# Shaping an antibody Fv against AF_0905

The surface in question on UPF0292 protein AF_0905, from Archaeoglobus fulgidus, is built mostly from helices and the loops beside them. It combines aromatic and aliphatic side chains with plenty of charged ones, both acidic and basic.

Target sequence: MEDYKPFFEAIDELKEKSENGWVVVVEGKKDVRSLRAIGVSGEIVVFTGYASTADTLKDRKVIILTDSDAKGMEIEKGLVEALKTYGKIPDVEIKRKIFSNVRKEISKVEEISAFYEKISGIEL

Starting Fv: VH: EVQLVQSGAEVKKPGSSVKVSCKASGGTFSDYAISWVRQAPGQGLEWMGRIIPIFGDANYAQKFQGRVTITADESTSTAYMELSSLRSEDTAVYYCARESYYDSSGRYYFDYWGQGTLVTVSS VL: NFMLTQPHSVSESPGKTVTISCTRSSGSIADNYVKWYQQRPGSAPTTVIYEDNQRPSGVPDRFSGSIDSSSNSASLTISGLKTEDEADYYCQSYDSSTYHWVFGGGTKLTVL

Backbone model:
């Protein structure tokens, strides 16, 4: 539990922002299922392309939660740049906080729910 | 329907350059990365590089760094690959391919390929 | 960076099963998703497997993919072989250290 305190605090921050109108962007439907399982209740949008996703989100508060691997970082960089054209600065820090202390165990958003169960002992 | 239509075959002399075009239709051009892949006669597929059109940033395989330039024109939905200082071993079919999301998993692969452009380098 | 090694050729009779291997030279095969492409003579490649074991729409369920971490390899398995399956097959993965796509050397499948 103490070794994973930053992970749980980041998950709590994610859930709180989601409840307060922040939209979470993920790479796929398995990521949506994972986040719902741990209690993320607000709007979740699946990335469908840089321009299309940014246009959908241009008037919203956005958290980018793509995988913590090279491809996920490429998507994040691209979506940050696309939203910049609308004067929007998405939150990319929650992803960093979630994965920073668990990178040895998981790198994908779809893995979060099973990992959460494993280290918390809570059945989801 | 999504289509990638490439420019026609070319015959080039060693030391010259070639620029192959790849026009996308049936989708949102700025949503996807475009990769270039070549295949020498009787050989396998070789990734050359990729562009993400919304940025204009390109990423090149080490083998082609310094000889390849990949660009995109959003207004015409067209990507370009230019290969300079051509040699006989550059004789190949050059493909463009779109890197896209597919189905409920939301993961990446080359979902659409151009028809290929034969570039022949001969003296 | 790494290489993906495939057998140069494989052959099998119609109705039988063939497996094509794809071995990663360094780092773990499980680090990035593996894709498989089919290429018939004179045609552009098409995707038959993505995310290690998923099929695009329209690809028959006799095509399957798997990962074996102990041998550091991926496999494409084609059951119920048909003469139309005769083609070249390429595996592909992503090199996270360079942000580059890597193709295997390709395997020529002959259906006798």
């Amino acid at each position: 539990m103490e070794d994973y305190k930053p992970f749980f605090e980041a998950i709590d921050e994610l859930k709180e922002k989601s409840e307060n109108g922040w939209v979470v962007v993920v790479e796929g439907k398995k990521d949506v299922r994972s986040l719902r399982a741990i209690g993320v209740s607000g709007e979740i949008v699946v990335f469908t392309g840089y321009a299309s996703t940014a246009d959908t989100l241009k008037d919203r508060k956005v958290i980018i939660l793509t995988d913590s691997d090279a491809k996920g970082m490429e998507i994040e960089k691209g979506l940050v740049e696309a939203l910049k054209t609308y004067g929007k600065i998405p939150d990319v820090e929650i992803k960093r906080k979630i994965f920073s202390n668990v990178r040895k165990e998981i790198s994908k958003v779809e893995e979060i729910s099973a990992f959460y169960e494993k280290i918390s002992g809570i059945e989801l | 329907e999504v289509q990638l239509v490439q420019s026609g075959a070319e015959v080039k002399k060693p030391g010259s350059s070639v620029k192959v075009s790849c026009k996308a239709s049936g989708g949102t051009f700025s949503d996807y990365a475009i990769s270039w892949v070549r295949q020498a006669p009787g050989q396998g597929l070789e990734w050359m590089g990729r562009i993400i059109p919304i940025f204009g940033d390109a990423n090149y395989a080490q083998k082609f760094q310094g000889r390849v330039t990949i660009t995109a024109d959003e207004s015409t939905s067209t990507a370009y690959m230019e290969l300079s200082s051509l040699r006989s071993e550059d004789t190949a079919v050059y493909y463009c391919a779109r890197e896209s999301y597919y189905d409920s998993s939301g993961r990446y692969y080359f979902d659409y390929w151009g028809q290929g452009t034969l570039v022949t380098v001969s003296s | 960076n790494f290489m993906l090694t495939q057998p140069h050729s494989v052959s099998e009779s119609p109705g039988k099963t063939v497996t094509i291997s794809c071995t990663r030279s360094s780092g773990s095969i499980a680090d990035n998703y593996v894709k498989w492409y089919q290429q018939r003579p004179g045609s552009a490649p098409t995707t038959v497997i993505y995310e290690d074991n998923q099929r695009p729409s329209g690809v028959p369920d006799r095509f399957s993919g798997s990962i074996d971490s102990s041998s550091n390899s991926a496999s494409l398995t084609i059951s119920g072989l048909k003469t139309e399956d005769e083609a070249d097959y390429y595996c592909q993965s992503y090199d996270s250290s360079t942000y580059h796509w890597v193709f295997g050397g390709g395997t020529k499948l002959t259906v006798l």

Every structure here is computed, and every statement about binding is inferred from those models, with nothing measured. Numbering runs sequentially along each chain rather than by an antibody scheme, and binder residues are marked heavy or light. A script picks the swaps, and each mutant is compared with its parent, the best design so far.

## 1. Heavy Tyr102Thr + Asp103Val + Ser104Thr

Heavy Tyr102Thr + Asp103Val + Ser104Thr is likely a wash. The swaps remove a ring and a charge from CDR-H3 and install three β-branched residues. Neither the starting design nor the mutant can be placed reliably on the target, so there are no contacts to interpret. The start remains the parent.

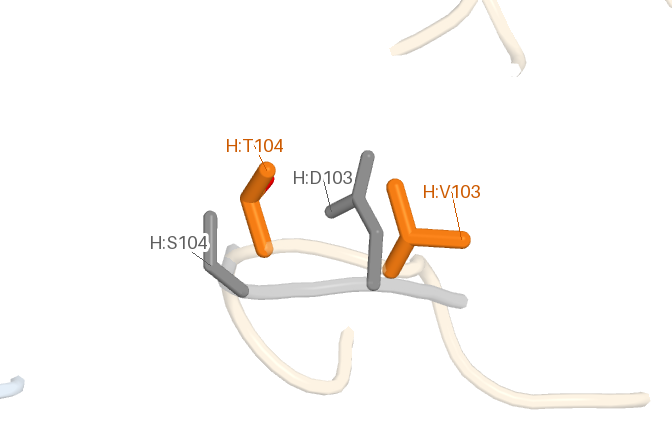
Heavy Asp103Val and Ser104Thr, with the old binder laid onto the new pose, old side chains gray and new ones orange; target residues, blue in the close-ups, are too distant to appear here. The close-ups each come from a single predicted structure, whose polar contacts are dashed; some don't hold up in repeat predictions, and the text doesn't count them.

## 2. Heavy Phe55Tyr + Gly106Arg

With heavy Phe55Tyr + Gly106Arg, the predicted interface is far better than the parent's. The Fv now settles into a definite pose, with heavy Tyr55 of CDR-H2 lying against target Lys77 and Glu81. Tyrosine plausibly suits this spot, offering a ring to their aliphatic stems and a hydroxyl to the polar surroundings. Heavy Arg106 in CDR-H3 finds no consistent partner, but the swaps arrive together, so neither can take sole credit. Both are carried forward.

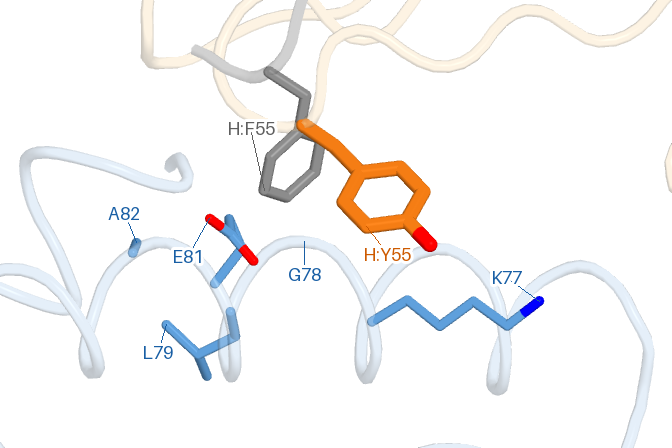
Heavy Phe55Tyr beside target Lys77, Gly78, Leu79, Glu81 and Ala82.

## 3. Heavy Ala33His + Ser105Gly

The heavy Ala33His + Ser105Gly mutant is predicted to keep about the same affinity. Where alanine makes no lasting contact, heavy His33 in CDR-H1 packs against target Tyr50 and hydrogen-bonds to it. Heavy position 105 stays unengaged. Other hydrogen bonds appear, but heavy Asp31 loses its backbone bond to target Tyr50, and heavy Arg50 and Ile52 stop packing against target Glu74. The gains and losses may simply cancel, and the parent stands.

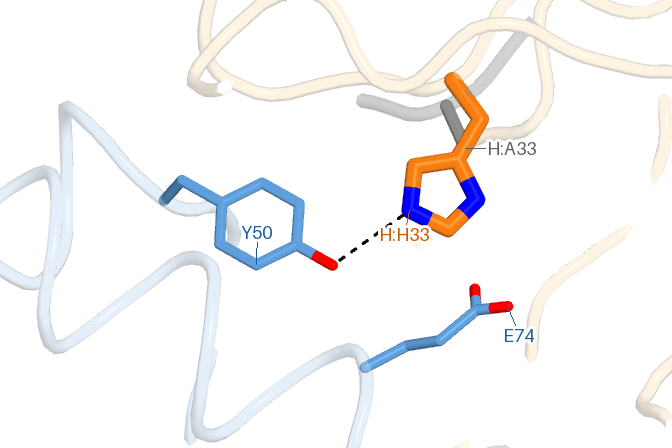
Heavy Ala33His with target Tyr50 and Glu74.

## 4. Heavy Tyr32Trp

Heavy Tyr32Trp has essentially no predicted effect on binding. The CDR-H1 tyrosine has no regular contact, whereas the larger indole reaches target Phe47, Thr48 and Gly49. Among other shifts, heavy Tyr101 gains target Glu27 but lets go of Phe47, so the packing seems more redistributed than increased. The swap is dropped.

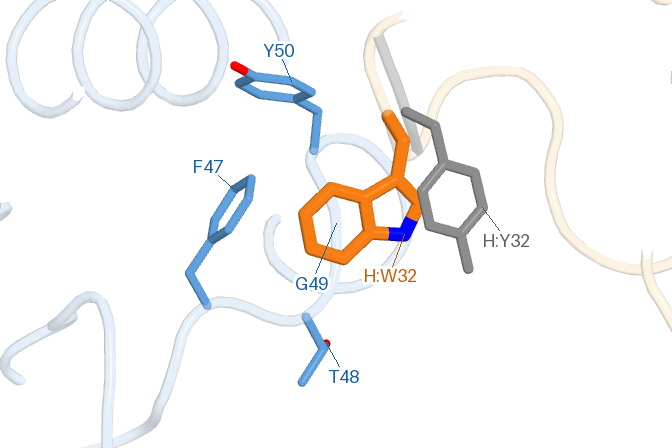
Heavy Tyr32Trp alongside target Phe47, Thr48, Gly49 and Tyr50.

## 5. Heavy Ser105Gly + Tyr108Trp

Heavy Ser105Gly + Tyr108Trp likely makes little difference. In CDR-H3, heavy Tyr108 rests against target Lys71 and Ile75; tryptophan keeps both and adds Phe47. Heavy Gly105 grazes target Glu27 through Lys29, and heavy Tyr101 gains hydrogen bonds to the backbone there. These added contacts do not explain the flat result. The parent is unchanged.

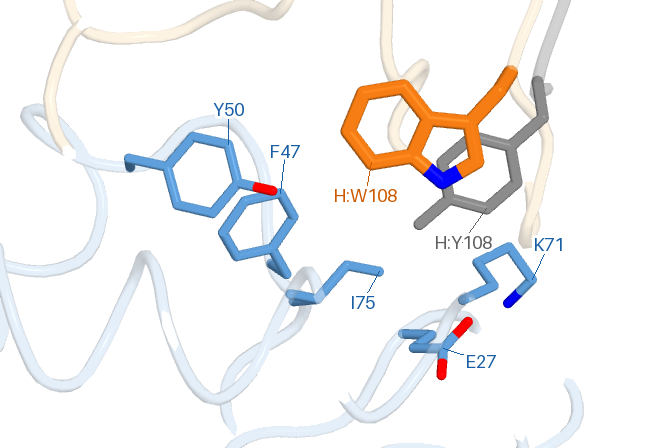
Heavy Tyr108Trp among target Glu27, Phe47, Tyr50, Lys71 and Ile75.

## 6. Heavy Ala33His + Tyr108Trp

The modelled interface for heavy Ala33His + Tyr108Trp is better than the parent's. Heavy His33 again supplies the packing and hydrogen bond to target Tyr50 that alanine lacks. This time heavy Trp108 leaves the tyrosine's partners, target Lys71 and Ile75, for Phe47 and Tyr50, while heavy Tyr101 takes over target Ile75. A few contacts go, including the backbone bond from heavy Asp31 to target Tyr50.

Each swap is neutral when paired with heavy Ser105Gly, which suggests that the two rings cooperate around target Tyr50. Both join the parent.

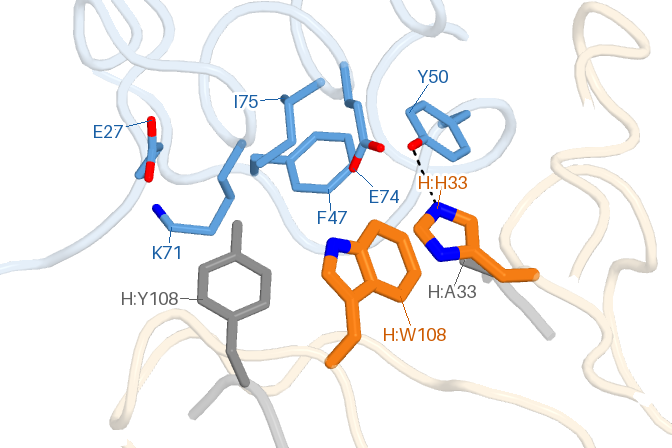
Heavy Ala33His and Tyr108Trp with target Glu27, Phe47, Tyr50, Lys71, Glu74 and Ile75.

## 7. Heavy Ser30Met

The heavy Ser30Met mutant is predicted to lose affinity. Either side chain only brushes target Tyr50 and Ala51, so the extra hydrophobic bulk in CDR-H1 buys no real packing. Meanwhile heavy Arg50 loses its salt bridge to target Glu74, and heavy Arg106 comes away from target Gly28. The cost may therefore be indirect. Serine stays.

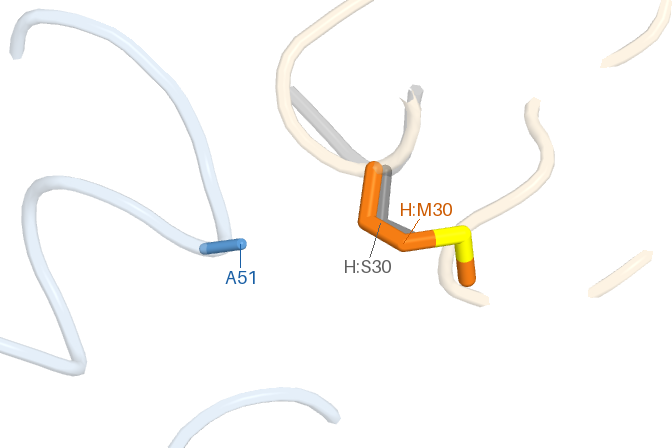
Heavy Ser30Met near target Ala51.

## 8. Light His100Gly

Against this target, light His100Gly is computed to be about neutral. This CDR-L3 position holds no stable contact before or after. Heavy Arg107 and light Tyr94 gain packing against target Lys71, while heavy Ile52 and Tyr55 lose it at target Glu74 and Glu81, respectively. It looks like an even trade, and the swap is not kept.

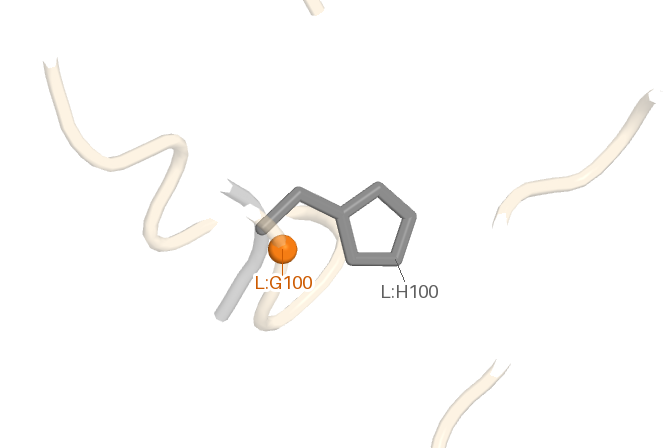
Light His100Gly, with no target residue near enough to draw.

## 9. Heavy Asp57Glu

Heavy Asp57Glu is likely a large setback. In the parent, this CDR-H2 aspartate forms a salt bridge with target Lys77; in the mutant, the Fv no longer has a dependable pose. Glutamate keeps the charge and adds just one methylene, and the contacts offer no explanation for so large a fall. The parent is retained.

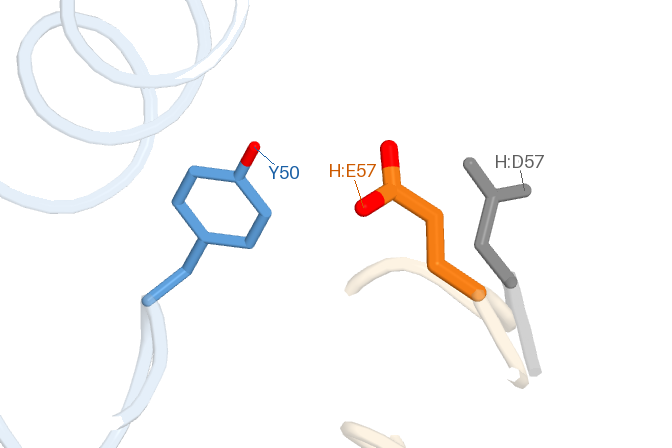
Heavy Asp57Glu near target Tyr50, with the old binder laid onto the new pose.

## 10. Heavy Ser105Gly + heavy Arg107Asp + light Asn32Asp

With heavy Ser105Gly + heavy Arg107Asp + light Asn32Asp, the predicted interface is slightly better than the parent's. Heavy Arg107 holds a positive charge close to target Lys71, and aspartate turns that into a salt bridge. Light Asp32 in CDR-L1 bridges to the same lysine, where asparagine has no settled contact. Heavy position 105 remains uninvolved.

Heavy Arg106 also moves clear of target Lys71, although it gives up a salt bridge to target Glu27. Better charge matching around the lysine is the probable source of the gain, but no single swap is isolated. All three go forward.

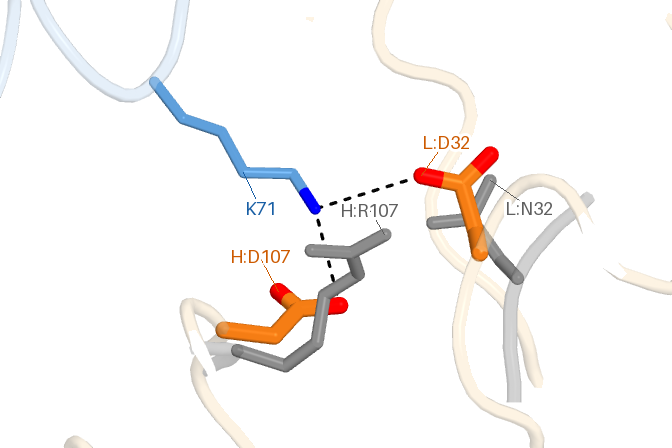
Heavy Arg107Asp and light Asn32Asp around target Lys71.

## 11. Heavy Tyr101Trp

The heavy Tyr101Trp mutant is expected to hold its affinity. Either ring in this CDR-H3 position hydrogen-bonds to the backbone of target Glu27 and lies against Phe47 and Ile75. Tryptophan adds packing against target Glu27, while light Lys35 ends up near the like charge of target Lys71. Tyrosine apparently does the job already, and it stays.

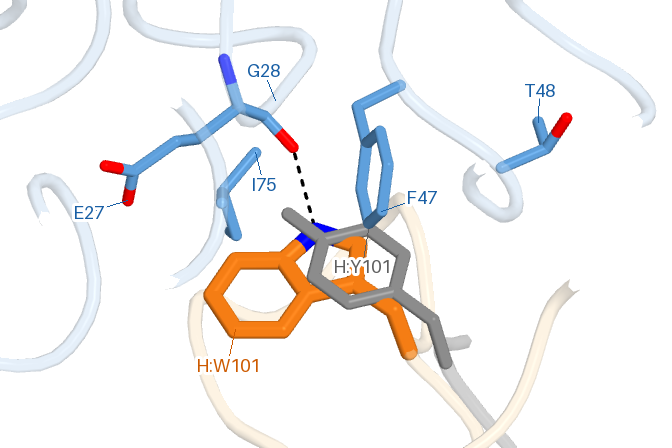
Heavy Tyr101Trp with target Glu27, Gly28, Phe47, Thr48 and Ile75.

## 12. Heavy Asp57Glu + Asn59Tyr

Heavy Asp57Glu + Asn59Tyr has no appreciable effect on predicted binding. Here glutamate preserves the aspartate's salt bridge to target Lys77, so its length alone cannot account for mutant 9. Heavy Tyr59 in CDR-H2 just skims target Glu74, little more than the unengaged asparagine manages. Neither swap is adopted.

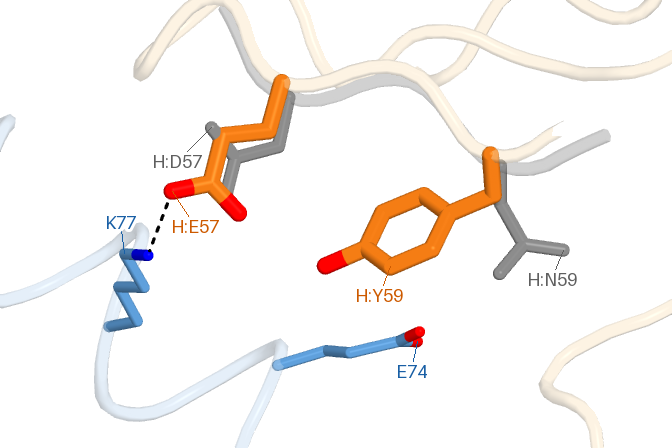
Heavy Asp57Glu and Asn59Tyr with target Glu74 and Lys77.

## 13. Heavy Asp57Glu + Asp103Gly

Heavy Asp57Glu + Asp103Gly is likely a wash. The bridge to target Lys77 again survives. Heavy Asp103 in CDR-H3 only grazes target Val46, and glycine adds equally faint contact with target Glu27 through Lys29. Heavy Arg106 regains its bridge to target Glu27, but light Tyr99 slips off target Glu74, perhaps offsetting it. The parent carries on.

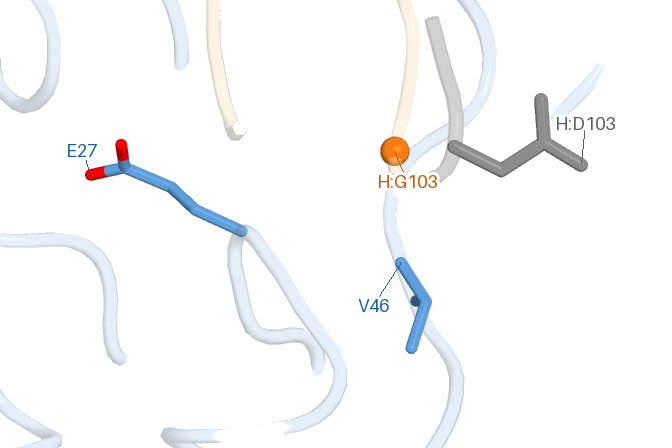
Heavy Asp103Gly near target Glu27 and Val46.

## 14. Heavy Asp57Glu + light His100Gly

The computed interface for heavy Asp57Glu + light His100Gly is slightly better than the parent's. Either acid pairs with target Lys77, and neither residue at light position 100 engages the target consistently, so the contacts leave the gain unexplained. Taken singly on an earlier parent, the heavy swap is predicted to be very damaging and the light one neutral, which points to a dependence on context. Both are kept.

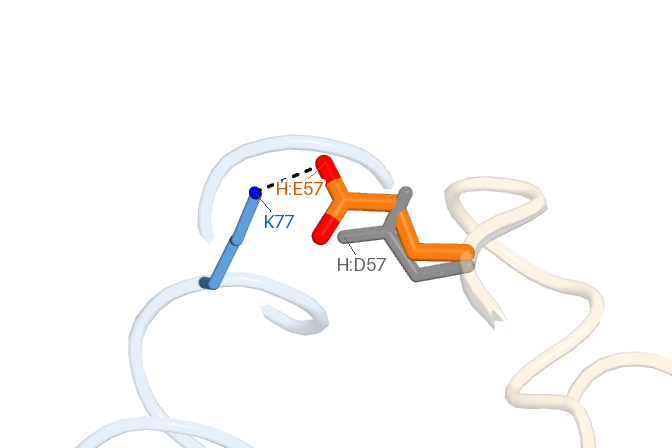
Heavy Asp57Glu beside target Lys77.

## The final design and what the target wants

Mutant 14 is the best overall, and is predicted to bind far better than the start. It carries heavy Ala33His + Phe55Tyr + Asp57Glu + Ser105Gly + Gly106Arg + Arg107Asp + Tyr108Trp and light Asn32Asp + His100Gly.

Final Fv: VH: EVQLVQSGAEVKKPGSSVKVSCKASGGTFSDYHISWVRQAPGQGLEWMGRIIPIYGEANYAQKFQGRVTITADESTSTAYMELSSLRSEDTAVYYCARESYYDSGRDWYFDYWGQGTLVTVSS VL: NFMLTQPHSVSESPGKTVTISCTRSSGSIADDYVKWYQQRPGSAPTTVIYEDNQRPSGVPDRFSGSIDSSSNSASLTISGLKTEDEADYYCQSYDSSTYGWVFGGGTKLTVL

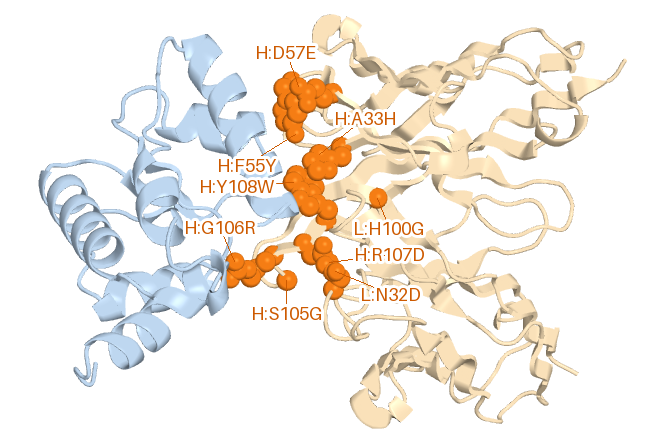
The whole final complex, with the target pale blue, the binder pale orange and side chains that differ from the start as orange spheres.

The predictions favor rings over target Phe47, Tyr50 and Ile75. Heavy His33 and Trp108 appear to work as a pair, while heavy position 101 accepts tyrosine or tryptophan, either able to pack and to bond to the backbone of target Glu27. Heavy Asp31 hydrogen-bonds along target Tyr50 through Ser52. Heavy Ile52, Ile54 and Tyr55 cover the target helix from Glu74 to Ala82, with light Tyr94 and Tyr99 extending the packing toward its start.

Around these, the models favor complementary charges: acids at heavy 107 and light 32 for target Lys71, an acid at heavy 57 for target Lys77, and heavy Arg50 for target Glu74. In the final model, heavy Arg106 bridges to target Asp31, Asp67 and Glu110.

The predictions argue against methionine at heavy 30 and, more tentatively, against positive charge beside target Lys71, where light Lys35 still sits. Larger rings at heavy 32 or 101 bring no expected gain, and even a conservative swap at heavy 57 needs checking in each new background.